Mutational analysis of a minibinder against thioredoxin domain-containing protein 12

The target is thioredoxin domain-containing protein 12, with the sequence: MAGYSSCLAVAFLSVFVQRAWTADGAGNGLGELYEWHTLEEGLQLTQKTGKPLMLIIHKSWCGACKALKPKFAGSAAALELSKHFVMVNTMDKEEPKESKYEPDGGYIPRILFIDSKGDVRPEIYNKNGNPDYKFFYHDDKTIVESMKQAKELLTAQTDRGNEL

The starting minibinder has the sequence: QTLAELLEEALRLMARFIETGSEKIKQRTHATLDKMWAIANPEEKEAIWHLENIYAPIVKETEEYFEALGGGGAADQ

Here is the predicted structure of the unmutated complex.
Amino acid sequence: MAGYSSCLAVAFLSVFVQRAWTADGAGNGLGELYEWHTLEEGLQLTQKTGKPLMLIIHKSWCGACKALKPKFAGSAAALELSKHFVMVNTMDKEEPKESKYEPDGGYIPRILFIDSKGDVRPEIYNKNGNPDYKFFYHDDKTIVESMKQAKELLTAQTDRGNEL
Amino acid sequence: QTLAELLEEALRLMARFIETGSEKIKQRTHATLDKMWAIANPEEKEAIWHLENIYAPIVKETEEYFEALGGGGAADQ
């Protein structure tokens, strides 16, 4: 009887954590404190709210992606900035097929910023990274720098879209 | 298992995945890439990253091809 109770408690905790993980946030290791949307939902939300969209394209099997995830998930600065964005990540088969999501190639991971019209804004990139792989980030500090630029550049334009 | 042996295995599995579209072969490829990453030094990790970037579009194209075959039989002969 005691053995069954201990096994059931562990099983319930495992199922509960799994269900919470898969039911909410869909962070795919990028952190569950972010408010994650699908790309389709996100594009509609960015249009409706005027917030820019931050898109993280990654693969579950990619070593560089796996190395980035805990750094992004643990970033207090990125989390605070994320409130100004529609947050989207696409993993594996969720990756969008349109060429606009590959401005300088289809390498992974890629982080792209999208305005409320749905246009990818490639002038926002990792300026301290490898210029052959502009949208590749090694850590959250350089991601935060790009998020600050995107917030400043893209949010104001969206709020005044009709006049500009 | 050495990095060179794992690389040879990964390349063989990638080729088999391209030929078959097998989800099991894809999963074995990913497990082999994980083993490579785990024992690699920083320079070797950069090389693995380039390999993964070659592999990524191949996965996409392979899956699209076999999806088309299963979805309607309109695939190229």

Every structure and outcome described here is a computational prediction, not a measurement.

1. The first trial combines H30W and W37L in the binder's second helix. Computed binding goes down sharply, and the starting design remains the running best. In that design, H30 rests against target W61, while W37 covers target G63 and A64. The variant has no reliably predicted position on the target, so its contacts cannot be read, and this trial alone cannot divide the loss between the mutations.

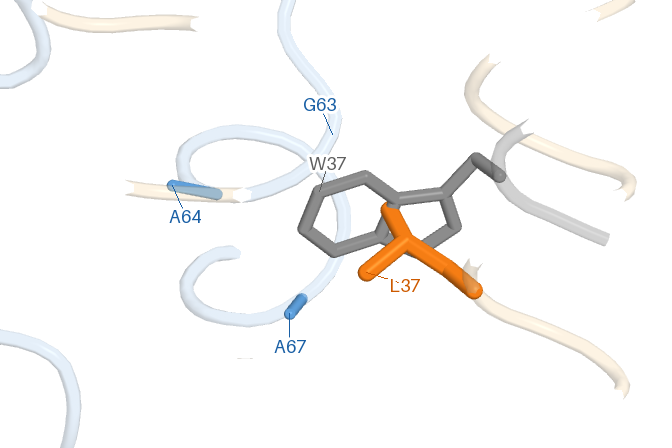
W37L is shown near target G63, A64 and A67, with the old side chain in gray, the new one in orange and target residues in blue. Dashes in these pictures mark polar contacts in a single prediction; the text goes by what most predictions agree on, which may be fewer bonds.

2. E52K reverses a charge in the binder's third helix. The variant greatly underperforms the running best in silico and is set aside. E52 lies against target W61 and C62 and hydrogen-bonds to the backbone of G63, whereas the lysine variant yields no dependable complex. A lysine side chain is longer and cannot accept a hydrogen bond, which probably makes it a poor partner for this stretch of backbone.

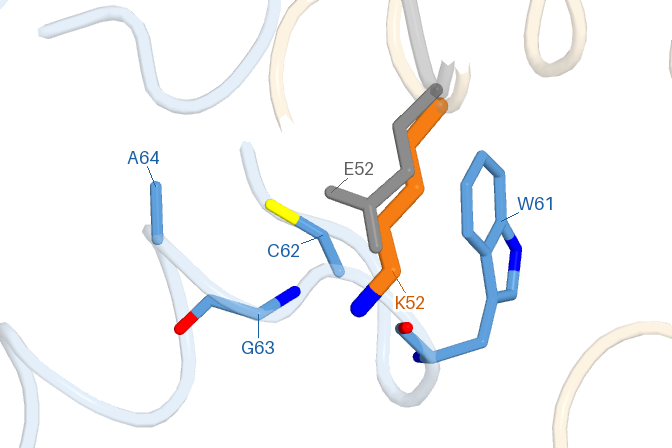
E52K is overlaid on the earlier design's pose, beside target W61, C62, G63 and A64.

3. N53W, at the next position along the helix, is inferior by the score and is not kept. Binder N53 touches target Y107 and hydrogen-bonds to the backbone of I108. The tryptophan retains Y107 and reaches target Y133 and F136, but forfeits the hydrogen bond. Binder W49 also loses its contact with Y107 and its own bond to I108. The added aromatic packing apparently fails to repay the disruption around the target backbone.

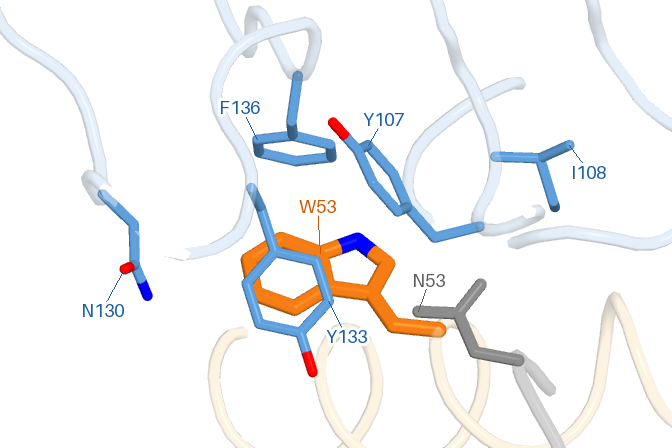
N53W is shown with target Y107, I108, Y133 and F136.

4. L33F and W37N are made together in the second helix. The pair is expected to enhance affinity, and both mutations enter the running best. Binder F33 meets target W61, as the leucine did, while N37 only grazes target G63 where tryptophan covered G63 and A64. An aromatic ring may fit against W61 better than leucine does, but neither mutation is tested alone, so the gain belongs to the pair.

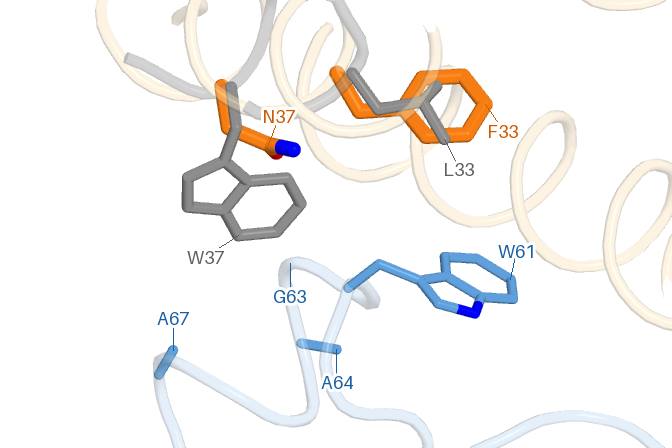
L33F and W37N appear with target W61, G63, A64 and A67.

5. W49L and E52L place leucines in the third helix. Computed binding falls steeply, leaving the running best unchanged. Binder W49 ordinarily sits against target Y107, Y133 and F136 and bonds to the backbone of I108, while E52 bonds to that of G63. The variant cannot be placed with confidence. Leucine's side chain can make neither hydrogen bond, which suggests that hydrophobicity alone is not enough across these positions.

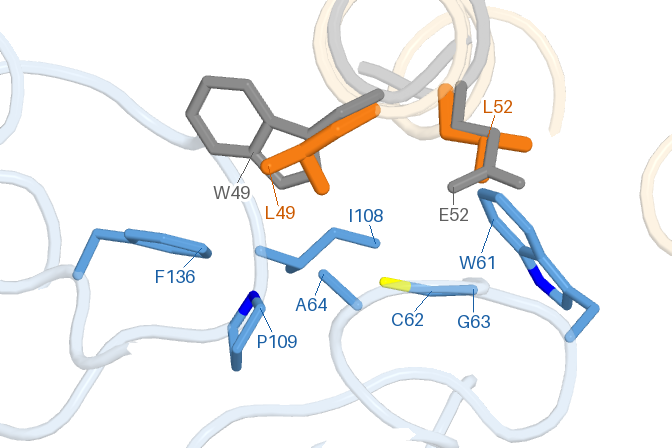
W49L and E52L are superimposed on the earlier pose, near target W61, G63, I108 and F136.

6. The next trial pairs H30F with N53E. It is far inferior by the score, and neither mutation is retained. No trustworthy arrangement replaces the contacts of binder H30 with target W61 and of binder N53 with target Y107 and I108. Glutamate lacks asparagine's hydrogen-bond donor and would bring a charge near the target backbone, although the loss of histidine may also contribute.

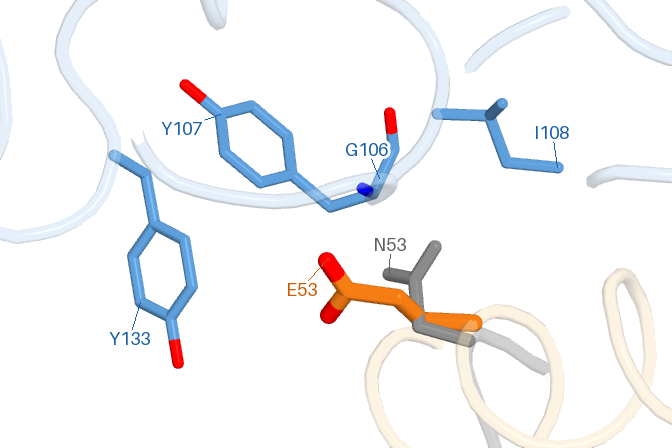
N53E is laid onto the earlier pose beside target G106, Y107, I108 and Y133.

7. W49K, made alone, is expected to reduce affinity severely and is discarded. The prediction no longer settles on a binding geometry. A flexible, charged lysine presumably cannot replace the broad indole ring of binder W49, which both engages the target's aromatic cluster of Y107, Y133 and F136 and offers a hydrogen bond to the I108 backbone.

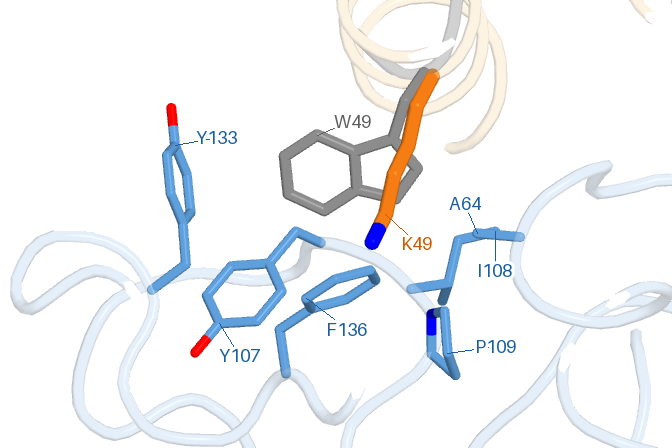
W49K is overlaid on the earlier pose among target Y107, I108, Y133 and F136.

8. P42E changes a residue early in the binder's third helix. It underperforms in silico, so proline stays. Neither residue makes a lasting contact with the target, and the contacts do not explain the result.

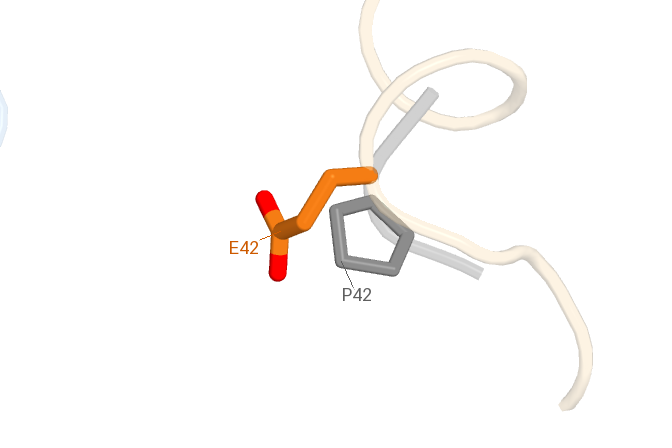
P42E is shown with no target residue near enough to be drawn.

9. With H30L in the second helix, computed binding goes down, and the running best keeps its histidine. Leucine still leans on target W61, and binder A56 gains a contact with target K59, so no lost contact accounts for the decline. The flat shape or polarity of histidine may suit the surroundings of W61 better than a branched hydrocarbon.

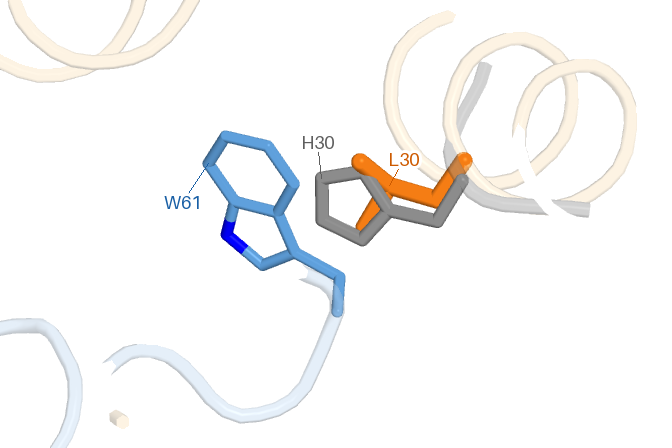
H30L is shown beside target W61.

10. A10L, N37D and Y55F alter each of the binder's helices at once. The combination underperforms by a wide margin in silico and is dropped. Beforehand, A10 has no stable target contact, N37 brushes target G63, and Y55 lies against target W61. Afterwards, the binder's placement is uncertain. Crowding within the binder, the new charge and the missing hydroxyl are all possible causes that this trial cannot separate.

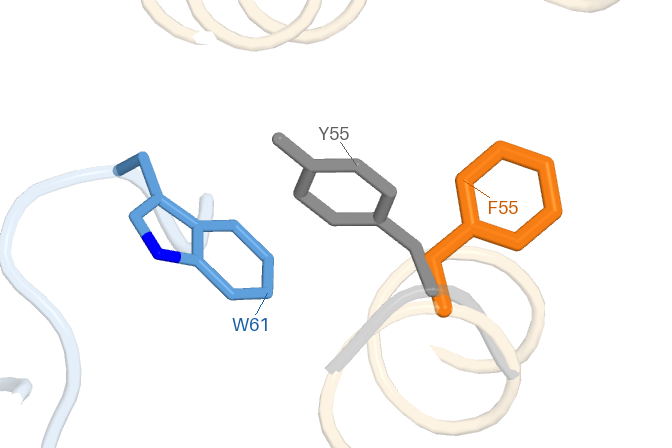
Y55F is superimposed on the earlier pose next to target W61.

11. H30W is now made on its own. The variant is far inferior by the score and is not carried forward. Binder W30 still contacts target W61, but binder F33 and Y55 no longer do, and the salt bridge from binder E64 to target K97 disappears. The larger ring seems to displace its neighbours from W61. This mutation may therefore also explain much of the loss in the first trial, although the background differs.

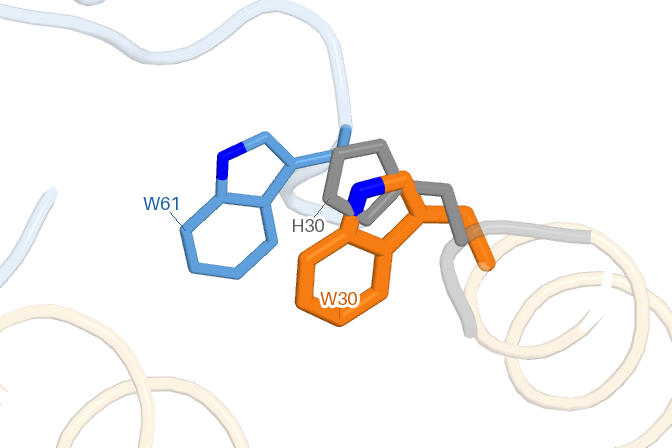
H30W is shown with target W61.

12. E52R introduces arginine into the third helix. A large drop in computed binding follows, and the running best stands. The glutamate's contacts with target W61, C62 and G63 give way to a complex too uncertain to interpret. Together with E52K, this suggests that the site tolerates long, positive side chains poorly, perhaps partly because target K66 is nearby.

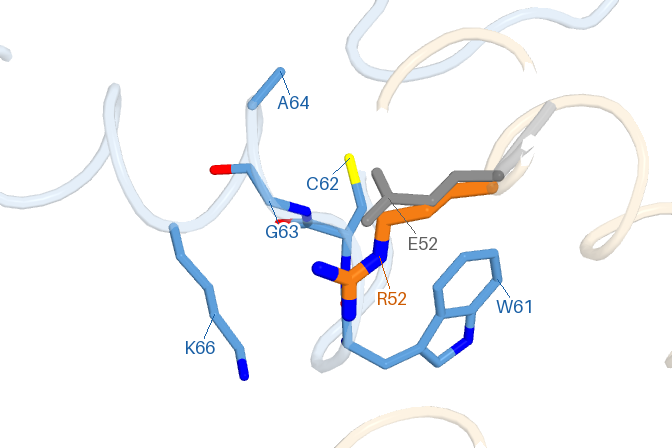
E52R is laid onto the earlier pose near target W61, C62, G63 and K66.

13. A4K, N37W and E52Q are introduced together. This variant outperforms the running best in silico and replaces it. Binder position 4 makes no steady contact before or after, while the restored W37 again covers target G63 and A64. Q52 preserves the packing on target W61 and C62 and the bond to G63, and adds a hydrogen bond to the backbone of W61. An amide can donate as well as accept, which plausibly suits this loop, but no single mutation can be credited. The return of W37 also suggests that N37 was not essential to the gain in the fourth trial.

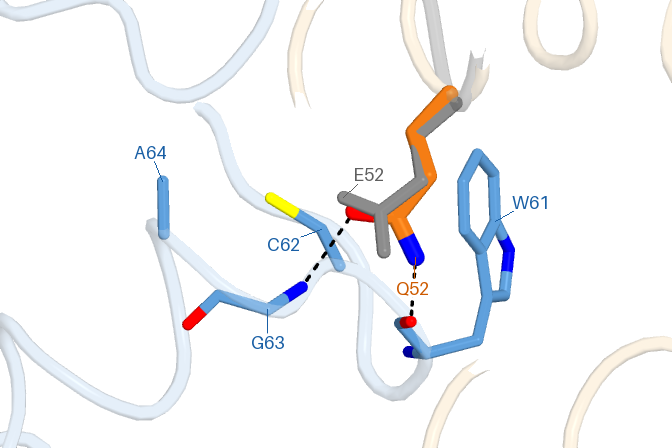
E52Q is shown with target W61, C62, G63 and A64.

14. K60D reverses a charge farther along the third helix. Computed binding goes up, and the mutation joins the running best. Binder K60 touched target K97 and paired with E102 in the starting design, but by this stage it has no persistent partner. Aspartate forms a salt bridge with target K59, an attraction that appears to outweigh its proximity to the negatively charged target E95.

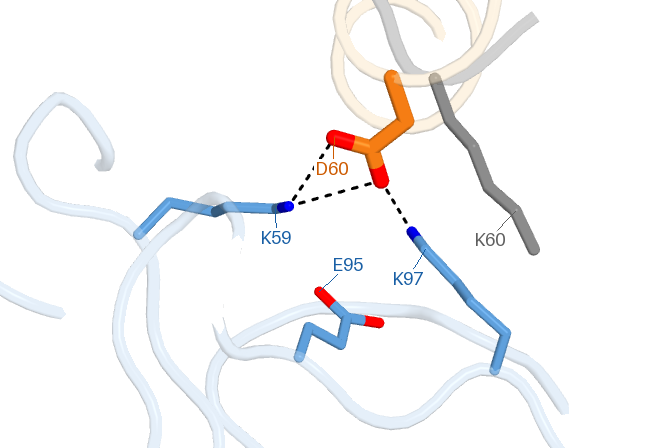
K60D appears with target K59, E95 and K97.

15. E67D shortens an acidic side chain in the third helix. It is about level with the running best by the score and is not adopted. Binder D67 forms a salt bridge with target K93, where glutamate had no regular contact. Such a pairing may add little if it is exposed to water, which competes for both charges.

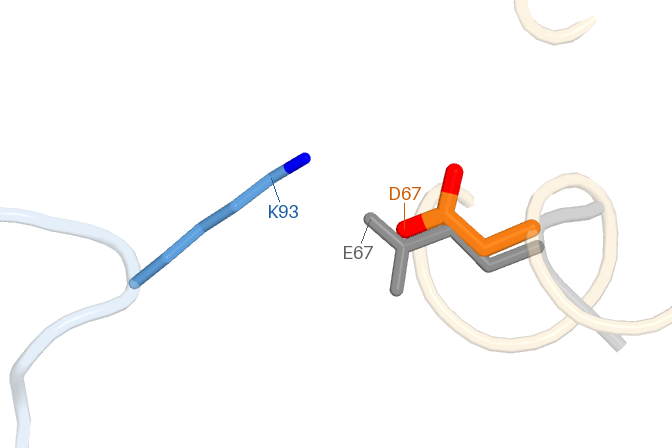
E67D is shown beside target K93.

The best design overall comes from trial 14 and differs from the start by A4K, L33F, E52Q and K60D. It far outperforms the starting design in silico, and its interface is predicted with confidence.

Its sequence is: QTLKELLEEALRLMARFIETGSEKIKQRTHATFDKMWAIANPEEKEAIWHLQNIYAPIVDETEEYFEALGGGGAADQ

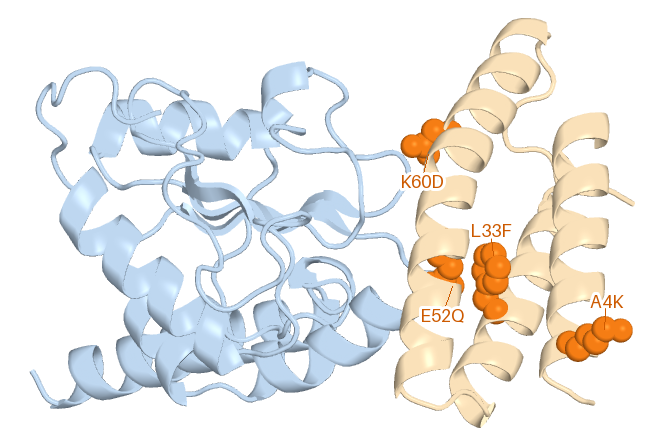
The final complex is shown with the target in pale blue, the binder in pale orange and the side chains that differ from the start as orange spheres.

The predictions favor a binder that surrounds target W61 with closely fitted side chains: H30, F33, Y55 and A56. Histidine is preferred to leucine and especially to tryptophan at position 30. Alongside these, binder Q52 hydrogen-bonds to the target backbone at W61 and G63, and W37 covers G63 and A64, although the gains involving F33, W37 and Q52 come only from combined mutations. At the target's aromatic cluster of Y107, Y133 and F136, the models favor a large, hydrogen-bonding aromatic at binder position 49 and a small amide at 53, both bonded to the backbone of target I108, with binder H50 resting on Y133.

Acidic binder residues at 34 and 60 complete the modelled interface by pairing with target K66 and K59, though not every added salt bridge helps. The predictions argue against positive charge at binder positions 49 and 52, excess bulk at 30 and 53, glutamate in place of P42, and the exchange of hydrogen bonds to the target backbone for extra hydrophobic contact.